Client: One residue stands out at this site: a cysteine from a haem-binding motif, half buried among charged and greasy neighbours. It belongs to cytochrome c4 from Pseudomonadota, a haem protein that carries electrons. The binder is a 78-residue helical minibinder.
Target sequence: MADAESIETSNQKIGIGSPIRGKEKSDSGRCQECHGVDGMSTDAKVPNHAGQYADYLIKQLKNFQSGERTHQVMTIMAEDLSTEDIADIAAYFASQKPMQGEDVNRVNPVASNLFNNGDQARGIPACNSCHGINGKGKITDTVVYPMIGGQRETYLRGQLVNWKLNERHNSPEGVMNKVAQLLSEDEIDALAYYISGL
Starting binder sequence: QSIAEEIMDMLQKDFGLSKDEAEAFMRALYNTGSAESYDKAMAFLEKLRKSGDKKSKKFRKFVKLLVILLFRLYKKRQ

Backbone model:
């Protein structure tokens, strides 16, 4: 079919991936062992990718390759992926039904207030001003704010700690480091609990 | 072919170990089933990756297979 063939070729040329090739590559590259067949992870420390924005996933895989982001497993698994592989795998997971937490409607007044309103006195922006209502993410012309609602609680907590301690530093202008450094450990725990339930 | 069989094949065919040496390696690997043992095995794997020939596609494939097998063994023990 000319339209289908044309679309596939254009995706490869401009870096837009094919979910069909991405499914095959995620299976053969064993992404599913940790992240799940549909992007719902098989372990609490491993992030869900189901329904995540493709551009965010592409950035993270490239950042693992460049060393801008490091992880003892993902640095190894991302090492040999071509640009086409990255685009295809990201497209596959982005095409999946958006992630949902295992235990929705988690209540924490401190976290919900920080998430929805921030804390002006400390300079903490509302989390949803970037990450969207219920943490469902947001795309602007220049930035992709990842979906965080429904993400694994243990993963969320770990990343906020890594941002705070500058062990992760691949956010634009260091914005996530600045935010995380203003949060207490108790607030990080509360946010991870609350956001994983969205 | 299972991941364990693939690792055994690579140890013998690509890295020159005898069958006995490859079996010893696999026994040591399978003994890393606890969370503490998993963390130690991953630390050892990172040292191995840094010391090996990073240009070798076979070595990089071998390291990836080890990572996946260790993850499976860790999950099985939870």
């Amino acid at each position: 079919m000319a339209d289908a063939e044309s679309i596939e070729t254009s995706n490869q040329k401009i870096g837009i991936g094919s979910p069909i090739r991405g499914k095959e590559k995620s299976d053969s590259g064993r992404c599913q062992e940790c992240h799940g067949v549909d992007g719902m992870s098989t372990d609490a420390k491993v992030p869900n990718h189901a329904g995540q924005y493709a551009d965010y996933l592409i950035k993270q895989l490239k950042n693992f390759q460049s060393g801008e982001r490091t992880h003892q497993v993902m640095t190894i698994m991302a090492e040999d992926l071509s640009t086409e592989d990255i685009a295809d795998i990201a497209a596959y997971f982005a095409s999946q039904k958006p992630m949902q937490g295992e235990d929705v409607n988690r209540v924490n007044p401190v976290a919900s207030n920080l998430f929805n309103n921030g804390d002006q006195a400390r300079g903490i922006p509302a989390c949803n001003s970037c990450h969207g209502i219920n943490g469902k993410g947001k795309i602007t012309d220049t930035v992709v704010y990842p979906m965080i609602g429904g993400q694994r609680e243990t993963y969320l907590r770990g990343q906020l700690v890594n941002w705070k301690l500058n062990e992760r530093h691949n956010s634009p202008e260091g914005v996530m480091n600045k935010v995380a450094q203003l949060l207490s450990e108790d607030e990080i725990d509360a946010l991870a609990y609350y956001i994983s339930g969205l | 072919q299972s991941i364990a069989e693939e690792i055994m094949d690579m140890l013998q065919k690509d890295f020159g170990l005898s069958k006995d040496e490859a079996e010893a390696f696999m026994r040591a690997l399978y003994n890393t089933g606890s969370a503490e043992s998993y963390d130690k095995a991953m630390a050892f794997l990172e040292k191995l990756r840094k010391s090996g020939d990073k240009k070798s596609k076979k070595f990089r494939k071998f390291v990836k297979l080890l990572v996946i097998l260790l993850f499976r063994l860790y999950k099985k023990r939870q």
What does the binder put against that cysteine, and how solid is the evidence?

Consultant: Binder Phe71 packs on target Cys34, Asp43 and Val46. Around it, binder Val67 meets Val73 and Ile76, Ile68 meets Arg30, Glu33 and Met77, and Arg72 pairs with Glu33. At the edge, Arg60 and Lys64 form salt bridges with Asp80. The structures and the outcomes are all computed, not measured, so only experiments could confirm any effect on binding.

Client: Start with Leu65Val and Val67Glu together, both on helix 4. What is the binding consequence of this variant?

Consultant: Much reduced binding, by prediction, so the starting design stays the best so far. Val67 packs on target Val73 and Ile76, while Leu65 only grazes Arg30. With both substitutions, the model no longer places the binder reliably. A likely reason is that Glu67 brings a charge to a greasy patch, but the pair was not separated, so Leu65Val may contribute.

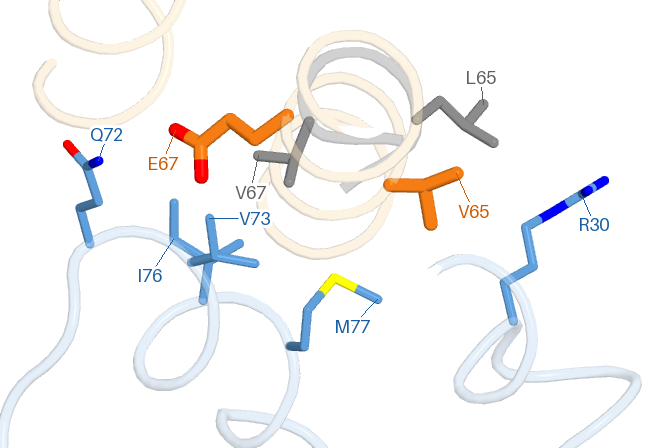
Leu65Val and Val67Glu laid onto the earlier design's pose, near target Arg30, Gln72, Val73, Ile76 and Met77, with old side chains gray, new ones orange and target residues blue. In every panel, a dashed line is a polar contact in that particular model; some don't hold up in repeat predictions, and the text doesn't count them.

Client: Same position, different residue: Val67Ala. Keep, cut, or indifferent?

Consultant: Keep; binding is predicted to improve, and this becomes the best design so far. Ala67 still packs on target Ile76 but gives up Val73, while binder Leu45 now reaches Ile76 too. Perhaps the smaller side chain, still nonpolar, lets the neighbouring helix sit closer.

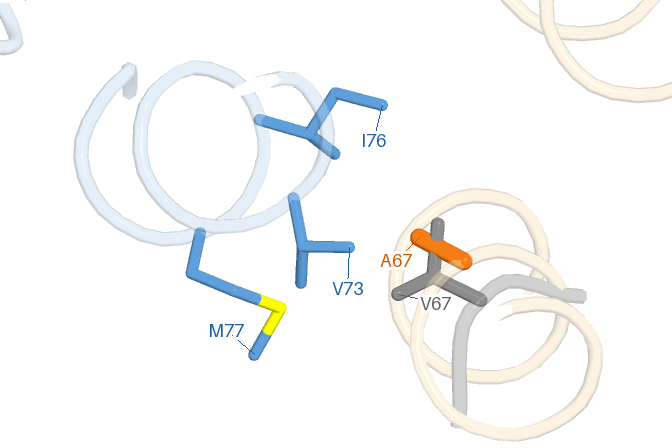
Val67Ala beside target Val73, Ile76 and Met77.

Client: Next, Glu6Asn on helix 1 with Arg49Tyr on helix 3. Does the pair leave affinity intact?

Consultant: No, predicted affinity drops sharply, and the variant is set aside. Glu6 forms a salt bridge with target Arg30; Arg49 forms one with Glu79 and also packs on Ile76. Afterwards, neither new residue has a dependable position against the target. Both substitutions remove a charge that was paired with its opposite, which probably hurts, though this variant cannot say which loss matters more.

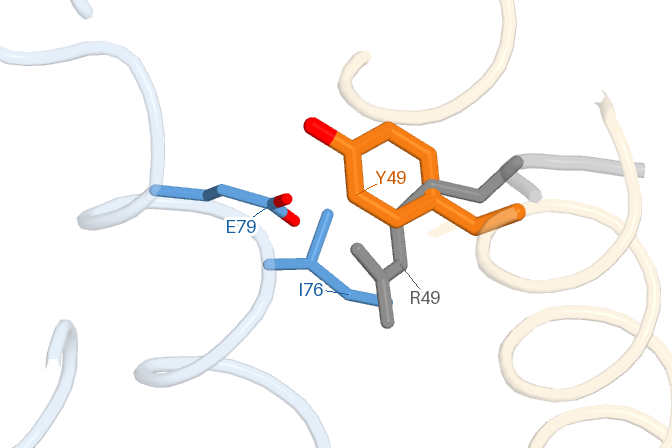
Arg49Tyr beside target Ile76 and Glu79.

Client: Ile68Phe, in the middle of helix 4. Would it compromise the hold on the target?

Consultant: Yes, badly, according to the prediction, so Ile68 stays. Phe68 keeps its partner's contacts with target Arg30 and Met77, but the surroundings change. Gln1 loses its backbone hydrogen bond to Arg30, Ile3 leaves Glu33, and Phe71 leaves Val73. Arg72 also ends up near Arg30, a like charge, although Lys75 gains hydrogen bonds to Thr42. The larger ring may be pushing its neighbours out of place.

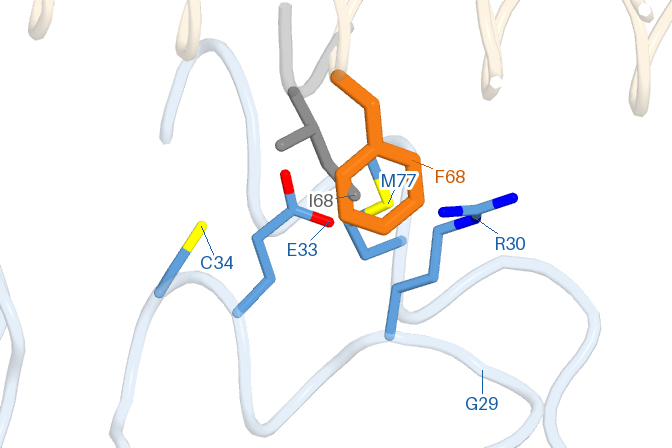
Ile68Phe beside target Gly29, Arg30, Glu33, Cys34 and Met77.

Client: Tyr38Phe, on helix 3. Does it damage binding?

Consultant: It does; binding is expected to suffer, and Tyr38 is retained. The contacts don't readily explain this. Tyr38 only skims target Gln72 and Val73, whereas Phe38 packs on both, and Asp39 gains a hydrogen bond to Gln72. Against that, Arg49 loses its packing on Ile76. The substitution removes a hydroxyl, but nothing in the contacts shows what that hydroxyl was doing.

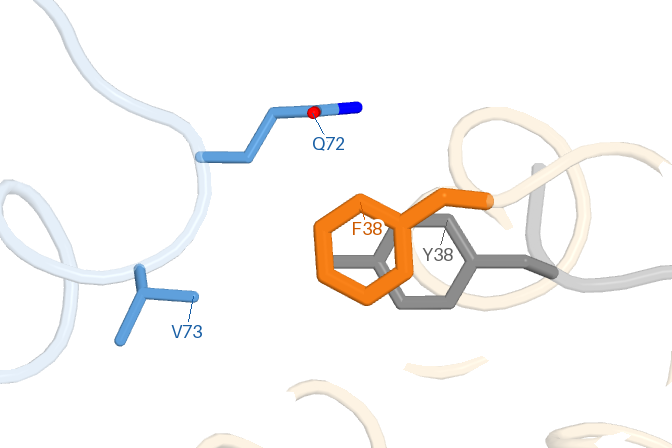
Tyr38Phe beside target Gln72 and Val73.

Client: Met42Gln, also on helix 3. What is the consequence?

Consultant: Reduced binding, as modelled, so Met42 remains. It packs on target Gln72, and Gln42 keeps only a marginal contact there. The two side chains are similar in length, so the likelier problem is swapping a greasy surface for a polar one.

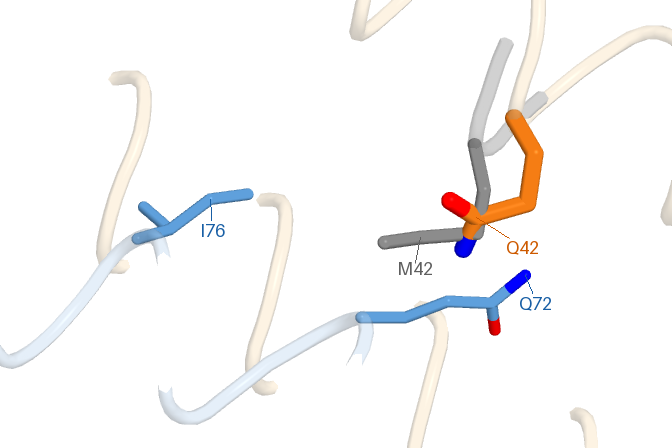
Met42Gln beside target Gln72 and Ile76.

Client: Arg72Lys, on helix 4, facing Glu33. Keep, cut, or indifferent?

Consultant: Keep; binding is predicted to improve, giving a new best design so far. Arg72 has a salt bridge with target Glu33, a side-chain hydrogen bond to that residue's backbone, and packing against it. Lys72 retains the first two and loses the packing. The preserved positive charge fits the preserved pairing, but the contacts don't show why lysine should do better.

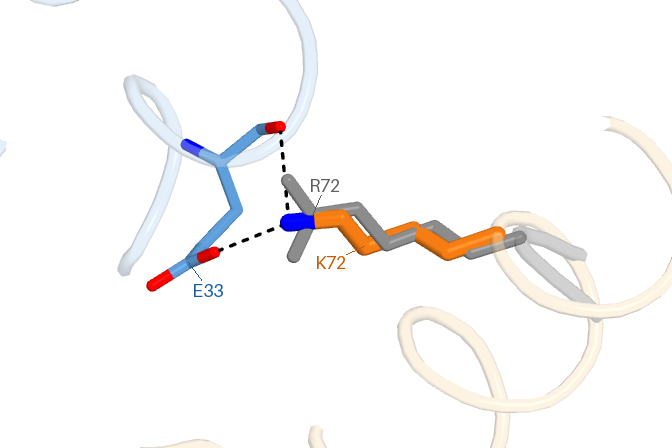
Arg72Lys beside target Glu33.

Client: Back to position 67 with Ala67Thr. Is affinity left intact?

Consultant: No, affinity is predicted to drop, and Ala67 stays. Thr67 packs on both target Val73 and Ile76, and Arg49 adds packing on Glu79, so extra contact does not mean a better rank here. Threonine is about as bulky as the original valine, which also ranked below alanine, so size may be the issue.

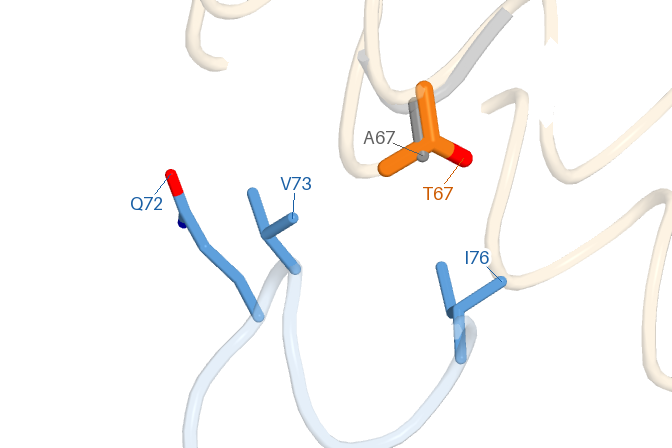
Ala67Thr beside target Gln72, Val73 and Ile76.

Client: Glu6Met puts a greasy residue opposite Arg30. Would that compromise the hold?

Consultant: Yes, probably, on the computed ranking; Glu6 is kept. Its salt bridge with target Arg30 disappears, and Met6 makes only slight contact. Gln1 loses its backbone hydrogen bond to Arg30, and Lys72 loses its bond to the backbone of Glu33. A neutral side chain cannot replace the charge pairing with arginine, which is the simplest explanation.

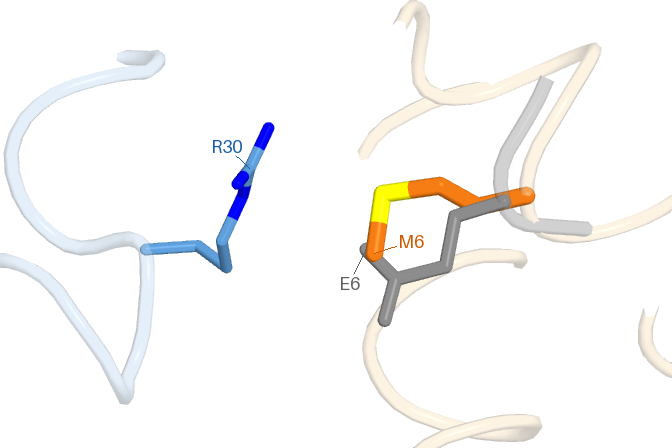
Glu6Met beside target Arg30.

Client: Two conservative changes together: Ile3Leu on helix 1 and Lys75Arg on helix 4. Do they damage binding?

Consultant: They don't; binding is predicted to improve, and the pair is carried forward as the best design so far. Leu3 holds on to target Arg30 but drops Glu33, and Ile68 loses its packing on Arg30. Arg75 keeps everything Lys75 had: packing on Asp43 and Lys45, the salt bridge with Asp43, and an awkward closeness to Lys45's like charge. The contacts don't account for the gain, and it cannot be assigned to either substitution.

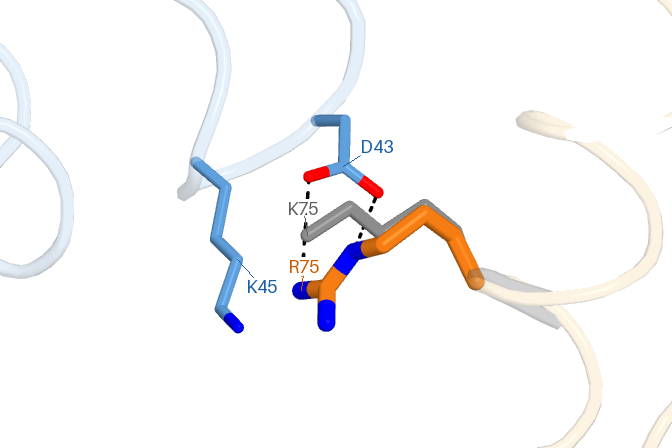
Lys75Arg beside target Asp43 and Lys45.

Client: Ser2Ile, in the loop before helix 1. What is the consequence?

Consultant: Much reduced binding, by prediction, so Ser2 stays. Ser2 itself only brushes target Arg30, and Ile2 has no lasting contact. The neighbours change more: Gln1 loses its backbone hydrogen bond to Arg30 and Leu3 its packing there, while Ile68 gains Arg30 and Lys72 packs on Glu33. A bulky, greasy residue may disturb how this end of the binder settles.

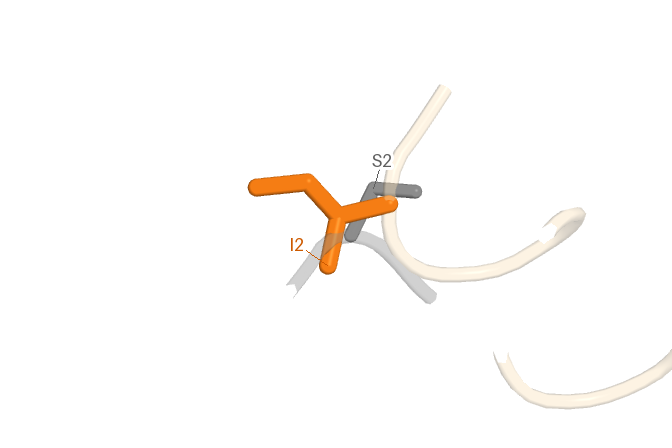
Ser2Ile in the binder's first loop, with no target residue close enough to be drawn.

Client: Arg77Asn, near the end of helix 4. Keep, cut, or indifferent?

Consultant: Indifferent; predicted binding is about flat, and the best design so far is unchanged. Neither Arg77 nor Asn77 has a stable contact with the target, so losing this charge probably costs little.

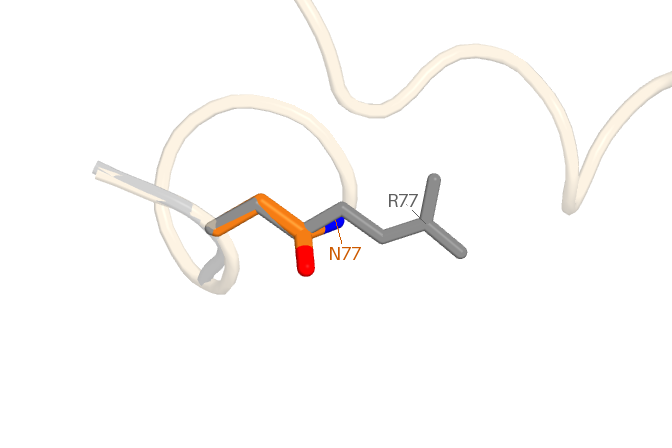
Arg77Asn near the end of helix 4, with no target residue close enough to be drawn.

Client: Leu3Phe, on helix 1. Is affinity intact?

Consultant: No, it is predicted to drop, and Leu3 stays. Phe3 packs on target Arg30 and also Glu33. Ile68 gains Arg30, Phe71 gains Asp43, and Lys72 packs on Glu33. The one listed loss is Gln1's backbone hydrogen bond to Arg30. Perhaps the bulkier ring crowds that end of the binder.

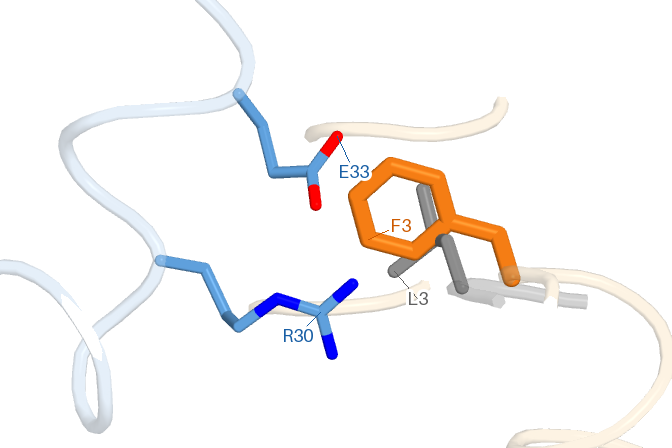
Leu3Phe beside target Arg30 and Glu33.

Client: Lys50Asp on helix 3 with Lys54Pro in the loop after it. Would they weaken the hold?

Consultant: Unlikely; the predicted hold stays about the same, and the pair is not carried forward. None of the old or new side chains makes a steady contact with the target, which probably explains the small effect even though one substitution reverses a charge.

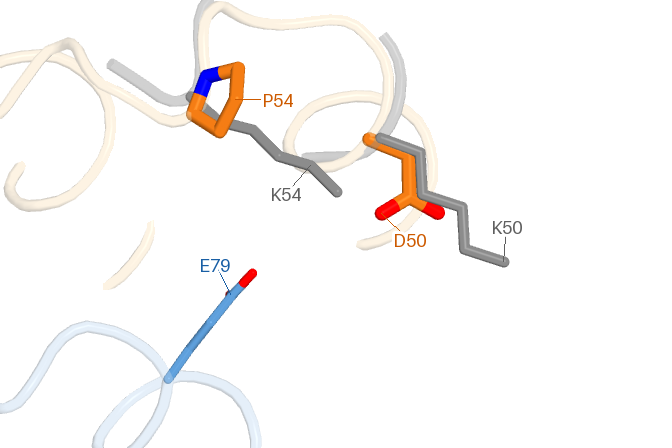
Lys50Asp and Lys54Pro, with target Glu79 the nearest residue drawn.

Client: Finally, Phe71Tyr, at the cysteine itself. Does it damage binding?

Consultant: It doesn't; binding is predicted to hold about level, and Phe71 is retained. Phe71 packs on target Cys34, Val46 and Val73; Tyr71 keeps the two valines and loses the cysteine. The aromatic ring remains, which may be why so little changes.

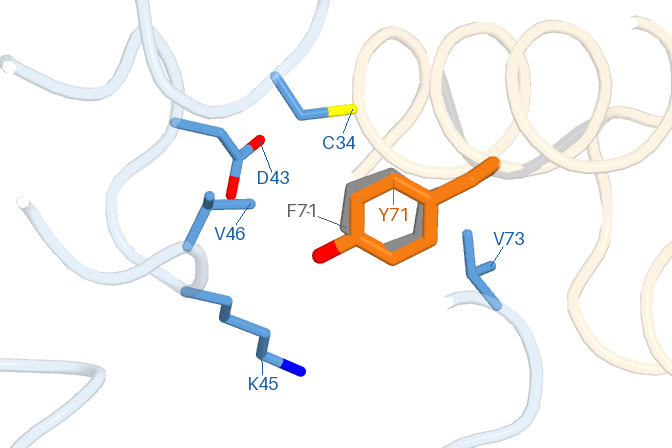
Phe71Tyr beside target Cys34, Asp43, Lys45, Val46 and Val73.

Client: Which design finishes on top?

Consultant: The one carrying Ile3Leu, Val67Ala, Arg72Lys and Lys75Arg, which is predicted to be far better than the start.
Final binder sequence: QSLAEEIMDMLQKDFGLSKDEAEAFMRALYNTGSAESYDKAMAFLEKLRKSGDKKSKKFRKFVKLLAILLFKLYRKRQ

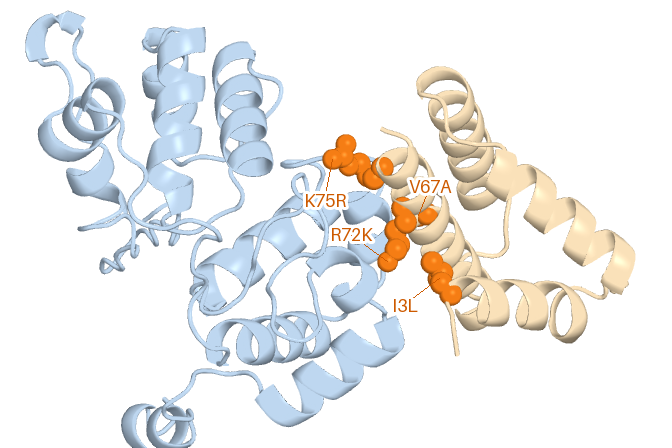
The whole final complex, with the target pale blue, the binder pale orange, and the side chains that differ from the start shown as orange spheres.

Client: So what does this target want from a binder?

Consultant: The predictions favor a compact greasy strip edged with matched charges. On helix 4, position 67 wants a small nonpolar residue such as alanine: valine and threonine both rank lower, and glutamate did badly in a pair. Position 68 favors isoleucine over phenylalanine, while 71 accepts either phenylalanine or tyrosine against the valines. On helix 3, Met42 suits Gln72 better than a polar glutamine, and Tyr38 is best left alone.

For charge, keep a negative residue at 6 for target Arg30 and a positive one at 72 for Glu33, where lysine is preferred. A positive residue at 75 faces Asp43, though arginine's advantage there was only seen alongside Leu3. Arg49 opposite Glu79 looks useful, but was only tested in a pair. Arg60 and Lys64 pair with Asp80 and were never varied.

Avoid bulk at the binder's start, where Ser2Ile and Leu3Phe both rank lower. Don't judge by contact alone, since several variants gained contacts and still fell. Positions 50, 54 and 77 appear tolerant, so they are places to adjust other properties at little predicted cost.